# Designing a minibinder for a Leeuwenhoekiella HPt domain

The target is an HPt domain-containing protein from Leeuwenhoekiella.

Target sequence: MNSPNLNYVDDLAGDDEKFRSQFIAILKKELPLEIELYRRYMEQEHWKSAAESVHKMKHKLGIAGMDEAYEIAILYEEELKTGAKTSQIAFERELNRLSDFVNDL

Starting binder sequence: DEIEDILLEALFEALATYIMRRRARRRAGDEEEEEEEEEEDERIKRAIKMLIRAVIAARERLKKRKQ

Folding the sequences together gives this model.
Amino acid sequence: MNSPNLNYVDDLAGDDEKFRSQFIAILKKELPLEIELYRRYMEQEHWKSAAESVHKMKHKLGIAGMDEAYEIAILYEEELKTGAKTSQIAFERELNRLSDFVNDL
Amino acid sequence: DEIEDILLEALFEALATYIMRRRARRRAGDEEEEEEEEEEDERIKRAIKMLIRAVIAARERLKKRKQ
């Protein structure tokens, strides 16, 4: 299981530290908002909306180099579209790992 | 802000596309024979940079409206 990292972001940025810092600022703002929406949709049992939120968080897991977590999110998104949530615990564990990483950036 | 939300979604979709292309090439091998693929990657990188600037500009627009 890959540790969270910014290797993809660094590849994109090269030596452009302003680009890197601007993207990190966007990520630090957007991730908590998306996590809050996800939690609300799950609490309300609004499975389709929760799946859309997982789709967006999947992108952020991928950006953080968390390739196995990305695959878990693919499965979980499809599960939620039918009201299933077999992968919920695994996904939320990875989401917490991502959240901790982004908070420390 | 609907404009900022649209730009953010486009940004993360472009990032996801770039990452999936990089992952696919790693699985297929590391040889640098795909010049056309590298040109496409560069187009996606430029789009990502433009989208980041657009998000920043949209946020600055909202900031000015509050003043």

Every structure here, and every gain, loss or lack of change in binding, is a computed estimate rather than a measurement.

## L11→I + F12→L + I19→M

Does L11→I + F12→L + I19→M in the binder sacrifice predicted binding strength?

Result: Yes, predicted strength falls, so the starting design remains the parent, the design on which the next variant is built. In the binder's first helix, F12 lies against target F23, I26, H59, K60 and I63, whereas leucine reaches only F23 and I63. Binder I11 also loses target I26, and M19 loses target I63. Thinner hydrophobic packing is a likely cause, though no single replacement can be blamed.

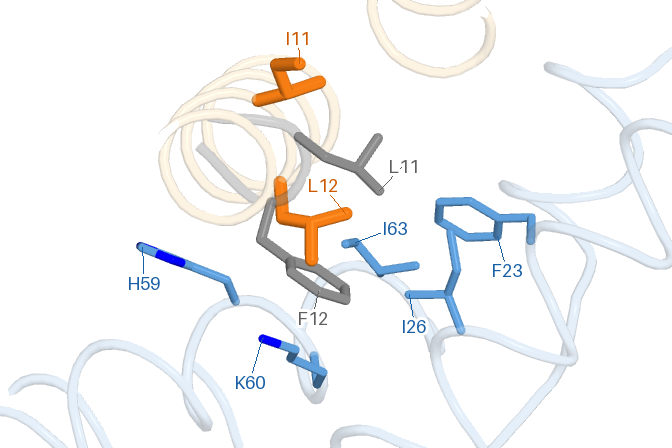
Binder F12→L and L11→I, old side chains gray and new ones orange, with target F23, I26, H59, K60 and I63 in blue. Only one of the repeated predictions is pictured each time, with dashes for its possible hydrogen bonds; the text counts only contacts that most of the models share.

## I19→V + M20→R

How do you predict I19→V + M20→R affects complex formation?

Result: Complex formation is predicted to be favoured, and this variant becomes the parent. Binder V19 keeps target Y8 and I63 and adds G62, while R20 only grazes target Y70, where methionine rested. Binder R22 also gains target Y8. The shorter valine may let the helix settle closer, and arginine may suit the nearby acidic surface, but their effects cannot be separated.

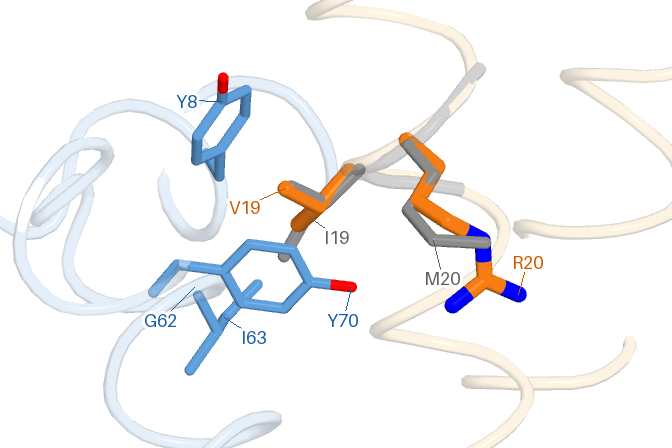
Binder I19→V and M20→R with target Y8, G62, I63 and Y70.

## F12→Q + E13→N

Is F12→Q + E13→N likely to hurt the interaction?

Result: Yes, it is predicted to hurt, and the parent stays. Binder Q12 touches target K56 and H59 but gives up F23, I26 and K60. N13 loses the glutamate's hydrogen bonds to target H55 and H59. A polar amide is probably a poor substitute for a ring on this hydrophobic patch, and asparagine may be too short to reach the histidines.

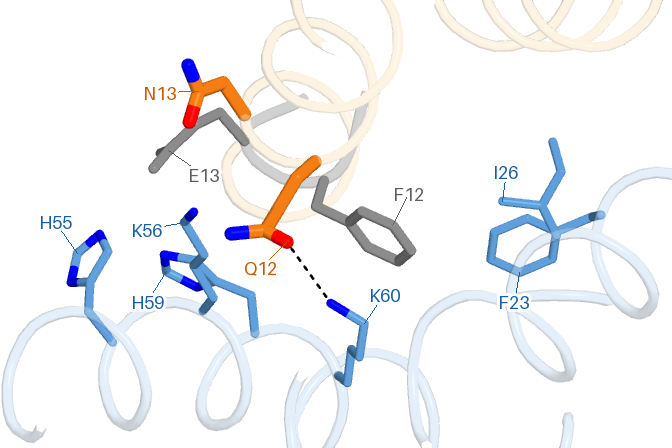
Binder F12→Q and E13→N with target F23, I26, H55, K56, H59 and K60.

## A16→L + V19→I + I52→V

Is A16→L + V19→I + I52→V bad news for binding?

Result: It is predicted to be neither good nor bad, so the parent is kept. Binder L16 reaches beyond target H59 to G62 and Y70, while I19 loses G62. In the binder's second helix, V52 loses target F23. Binder E13 and R23 also lose polar links to target H55 and E71, so gains and losses may cancel.

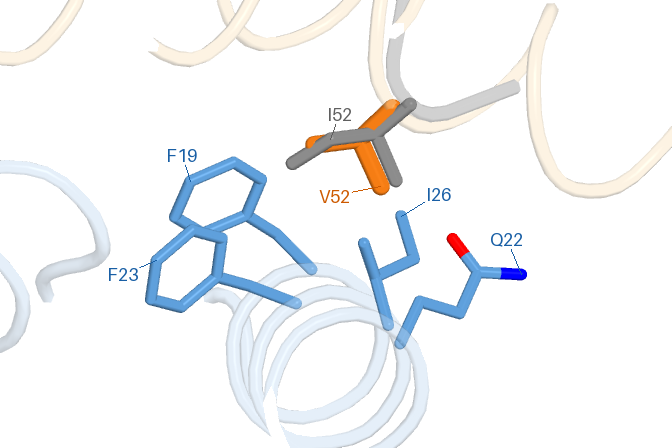
Binder I52→V with target F19, Q22, F23 and I26.

## L8→T + I52→Y + R59→Y

What is the expected binding outcome of L8→T + I52→Y + R59→Y?

Result: Binding is expected to be unchanged, and the parent stays. Binder T8 touches target E30 as leucine did. Y52 keeps target F19 and Q22 but loses F23 and I26, so its larger ring brings no extra partners. Binder Y59 trades a salt bridge with target E30 for a hydrogen bond, suggesting that the charge pair is dispensable.

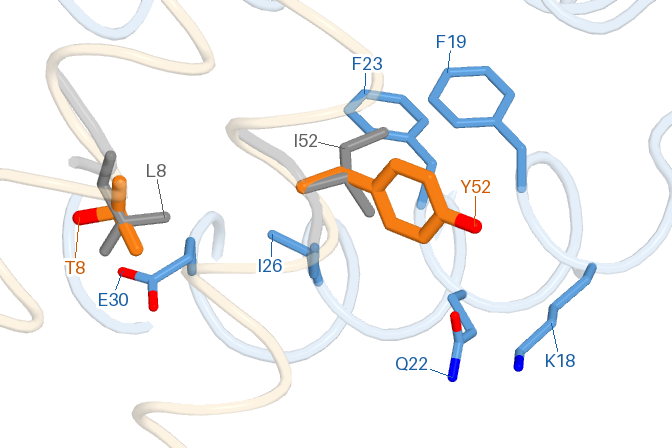
Binder I52→Y and L8→T with target F19, Q22, F23, I26 and E30.

## L15→A + I48→V + I52→V

Does L15→A + I48→V + I52→V sacrifice predicted binding strength?

Result: No, predicted strength improves, and this variant becomes the parent, carrying V19 and R20 with it. Binder A15 still meets target F23 and I63, and V48 still meets target L12 and F19. V52 loses target F23, but binder L11 picks it up, and F12 gains target L27. Smaller hydrophobic side chains may let both helices seat more snugly. I52→V also appeared in a neutral variant, so the credit belongs to the combination.

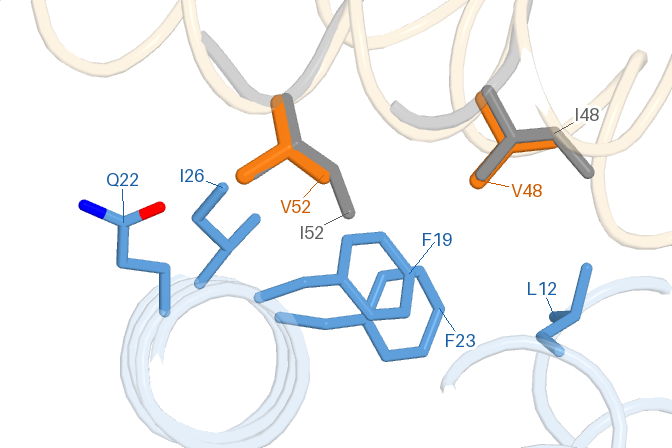
Binder I52→V and I48→V with target L12, F19, Q22, F23 and I26.

## Y18→F + R23→L + R26→N

How do you predict Y18→F + R23→L + R26→N affects complex formation?

Result: Complex formation is predicted to be unaffected, and the parent is retained. Lacking a hydroxyl, binder F18 loses the hydrogen bond to target D11 but still lies against D11 and L12. Binder L23 touches target D67 without arginine's salt bridges to D67 and E71, and position 26 had little contact to lose. These polar links seem to add little, perhaps because water competes for them.

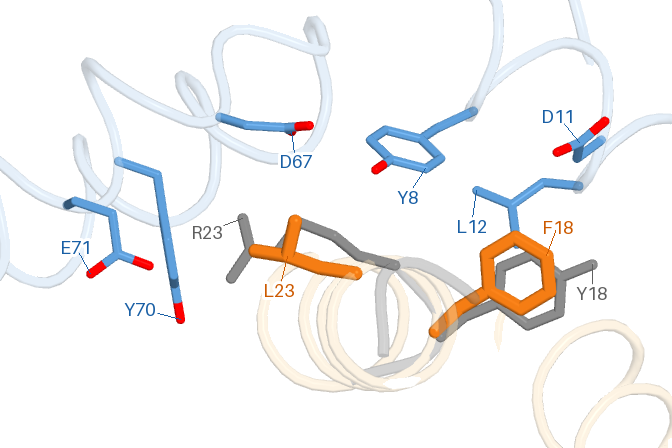
Binder R23→L and Y18→F with target Y8, D11, L12, D67, Y70 and E71.

## K45→R + R59→Y

Is K45→R + R59→Y likely to hurt the interaction?

Result: Yes, the modelled interaction weakens, and the parent stays. Binder R45 adds a hydrogen bond to the backbone of target L12. Y59 moves from target K29 to I26 and replaces the E30 salt bridge with a hydrogen bond. Elsewhere, binder K49 gains target L12 and A13, while F12 loses target I63. The contacts do not clearly explain the decline.

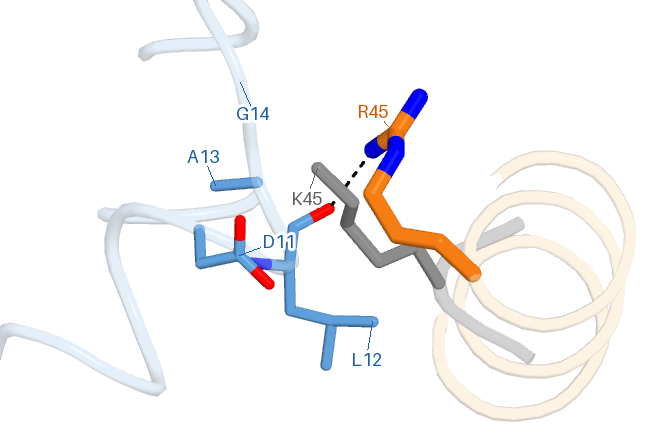
Binder K45→R with target D11, L12, A13 and G14, the parent overlaid on the variant's pose.

## R22→A + K45→N + V48→W

Is R22→A + K45→N + V48→W bad news for binding?

Result: Yes, it is predicted to be bad news, so the parent is kept. Binder A22 gives up a salt bridge to target D11, and N45 exchanges packing against target L12 for a backbone hydrogen bond. W48 extends to target A13 and F23, but binder A15 loses F23 and V52 loses target I26. The bulky tryptophan may wedge its neighbours away, although its effect is not isolated.

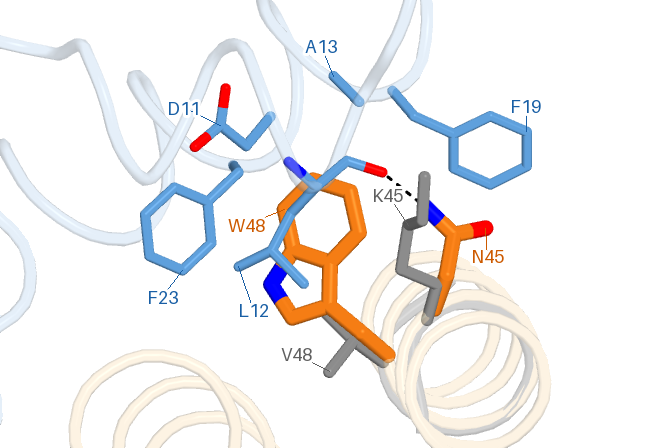
Binder V48→W and K45→N with target D11, L12, A13, F19 and F23.

## V19→A + K45→R

What is the expected binding outcome of V19→A + K45→R?

Result: Predicted binding is about the same, and the parent stays. Binder A19 keeps target Y8 but falls short of I63, which binder A16 now touches. R45 adds hydrogen bonds to the backbone of target D11 and L12, while binder E13 loses its bond to target H59. These shifts may offset one another.

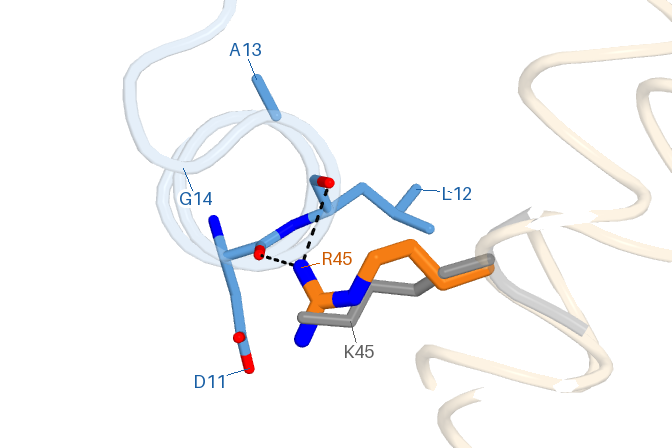
Binder K45→R with target D11, L12, A13 and G14.

## L8→Q + E13→Y + K45→R

Does L8→Q + E13→Y + K45→R sacrifice predicted binding strength?

Result: No, predicted strength is preserved, and the parent is unchanged. Binder Q8 still touches target E30. Y13 rests on target H59 without hydrogen bonding to either histidine, while R45 gains backbone hydrogen bonds and a salt bridge to target D11. The bonds from binder E13 thus look replaceable, which hints that losing the ring mattered more in F12→Q + E13→N.

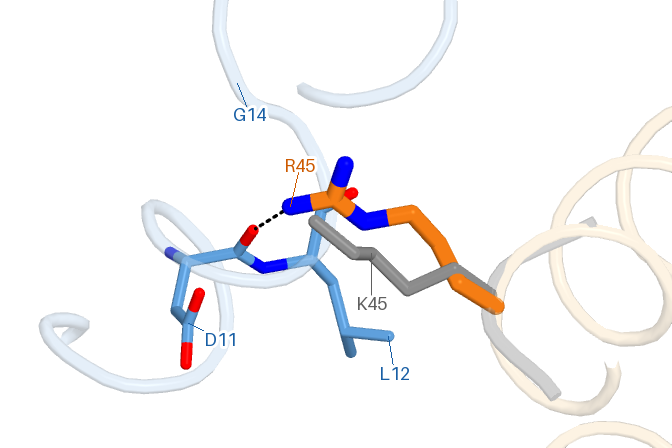
Binder K45→R with target D11, L12 and G14.

## L11→K + F12→Y + Y18→H

How do you predict L11→K + F12→Y + Y18→H affects complex formation?

Result: Complex formation is predicted to be strongly disfavoured, and the parent stays. The variant cannot be placed reliably on the target, so its contacts are unknown. In the parent, L11 and F12 both cover target F23 and I26, and Y18 lies on target D11 and L12. Burying a charge and a hydroxyl in the hydrophobic centre is probably costly, and histidine may add to the loss.

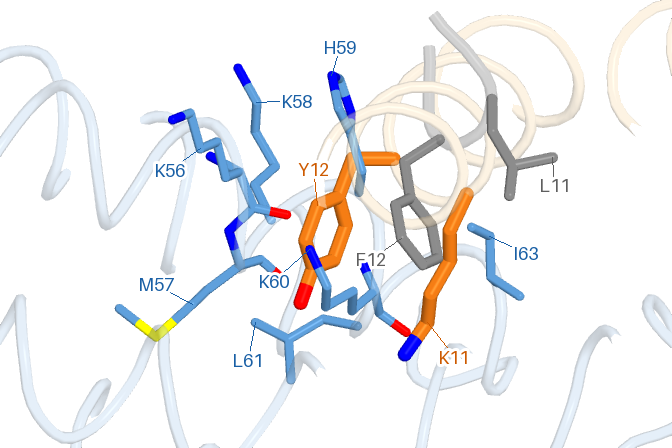
Binder F12→Y and L11→K, overlaid on the parent's pose, with target K56, H59, K60 and I63.

## L11→V + R22→K + V48→L

Is L11→V + R22→K + V48→L likely to hurt the interaction?

Result: No, the interaction is predicted to stay the same, and the parent is kept. Binder V11 holds target F23 but not I26, and L48 keeps target L12 and F19. K22 only brushes target Y8 and D11, losing the salt bridge. Modest aliphatic replacements appear tolerable here, even though binder F12 loses target F23 and I63.

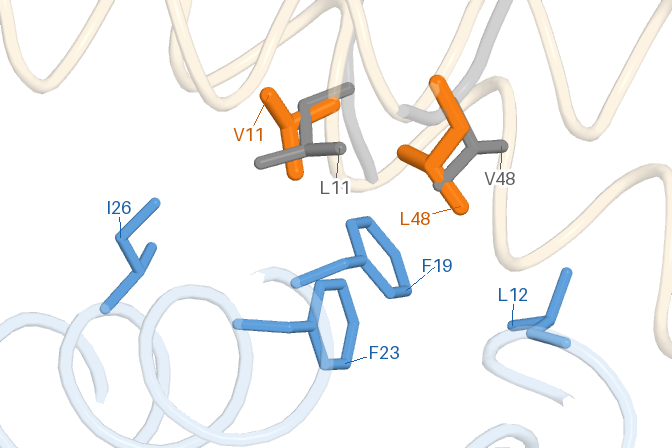
Binder V48→L and L11→V with target L12, F19, F23 and I26.

## Y18→H + K49→M + R59→V

Is Y18→H + K49→M + R59→V bad news for binding?

Result: Yes, predicted binding suffers, and the parent stays. Binder H18 leaves target D11 and L12 to hydrogen bond with Y8. M49 gains target L12 and A13 but forfeits the salt bridge to D16, and V59 has no lasting contact. Binder F12 and A15 also lose target F23. Both variants containing H18 fare poorly, which makes it suspect without establishing it as the cause.

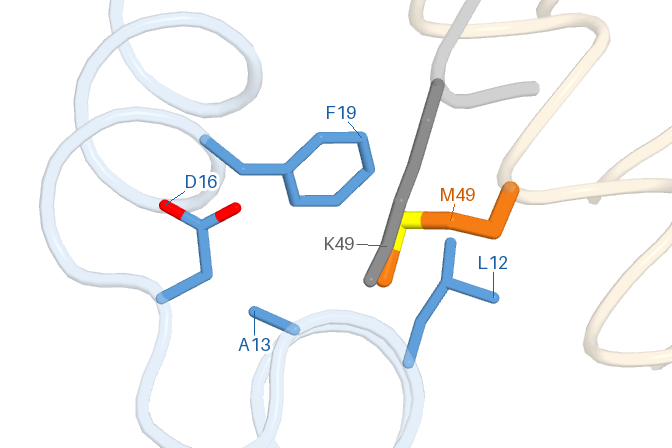
Binder K49→M with target L12, A13, D16 and F19.

## A16→G + R23→Y + R59→E

What is the expected binding outcome of A16→G + R23→Y + R59→E?

Result: Binding is expected to hold steady, and the parent is retained. Binder G16 only skims target H59 and I63. Y23 loses the salt bridges to target D67 and E71, but binder R20 now pairs with E71. E59 pairs with target K29 instead of E30. Since those neighbours are oppositely charged, either charge at binder position 59 probably meets both attraction and repulsion.

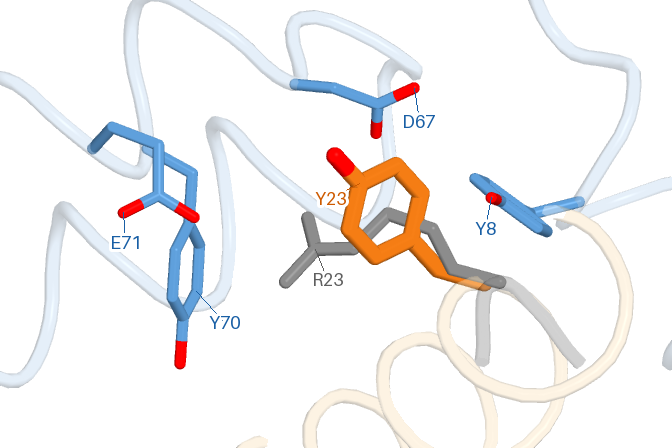
Binder R23→Y with target Y8, D67, Y70 and E71.

## I6→G + R22→T

Does I6→G + R22→T sacrifice predicted binding strength?

Result: No, predicted strength is preserved, and the parent stays. Binder position 6 has no persistent target contact with either residue. T22 gives up the salt bridge to target D11 and leans on Y8, again suggesting that this charge pair is optional.

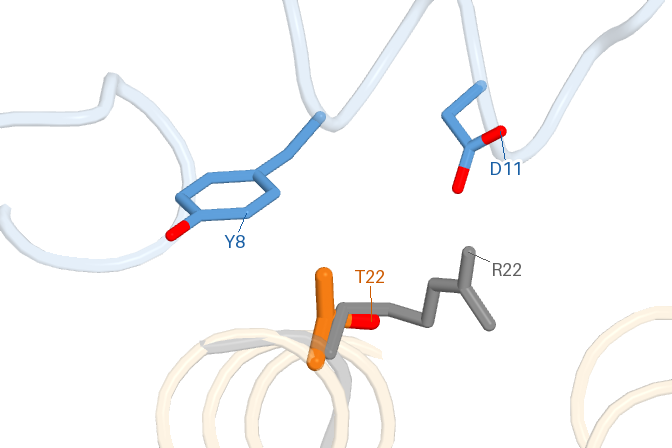
Binder R22→T with target Y8 and D11.

## Y18→F + R22→V + I56→V

How do you predict Y18→F + R22→V + I56→V affects complex formation?

Result: Complex formation is predicted to be unaffected, so the parent is kept. Binder F18 and V22 drop their polar links to target D11, but the ring still covers target D11 and L12, and V22 meets Y8. Binder V56 keeps target Q22. At position 18, the ring seems to matter more than the hydroxyl.

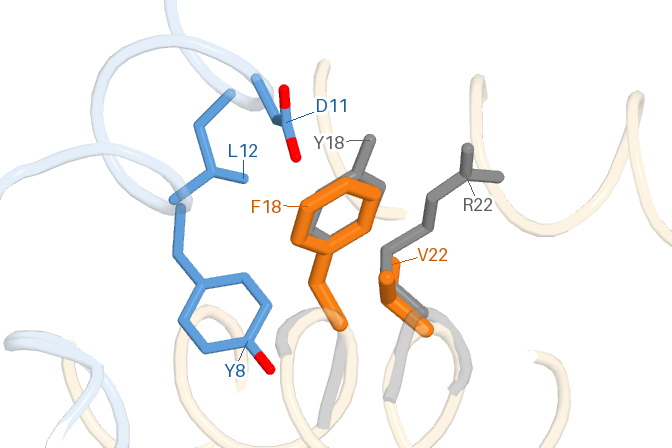
Binder Y18→F and R22→V with target Y8, D11 and L12.

## What the predictions favour

The best design carries L15→A + I19→V + M20→R + I48→V + I52→V. It is predicted to bind better than the starting design, with a confidently modelled interface.

Final binder sequence: DEIEDILLEALFEAAATYVRRRRARRRAGDEEEEEEEEEEDERIKRAVKMLVRAVIAARERLKKRKQ

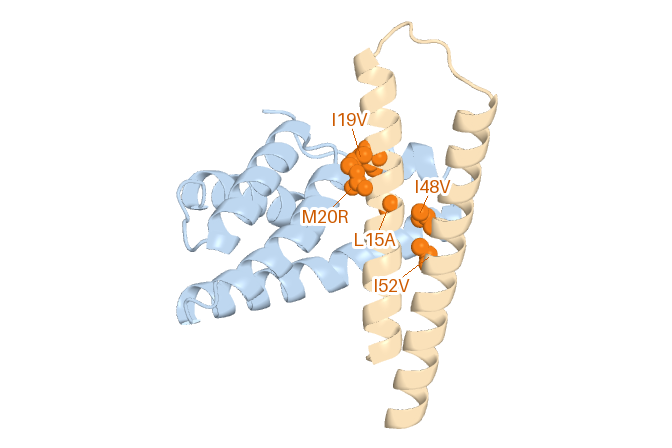
The final complex, target pale blue and binder pale orange, with side chains that differ from the start as orange spheres.

The predictions favour hydrophobic cover over target F23, I26 and I63, supplied by phenylalanine at binder position 12 and an aliphatic residue at 11. Every variant replacing F12 fares worse, though always alongside other replacements. Tyrosine or phenylalanine at binder position 18 suits target D11 and L12.

Around these anchors they favour compact side chains: A15, V48 and V52 as a group, facing target L12, F19, F23 and I26, and V19, introduced with R20, against target Y8 and I63. Polar links from binder positions 13, 22, 23 and 59 can be lost in some combinations at no predicted cost, and variants with extra hydrogen bonds from R45 show no predicted gain.

The predictions argue against charged or more polar residues at binder positions 11 and 12. More tentatively, they discourage histidine at 18 and a side chain as bulky as tryptophan at 48.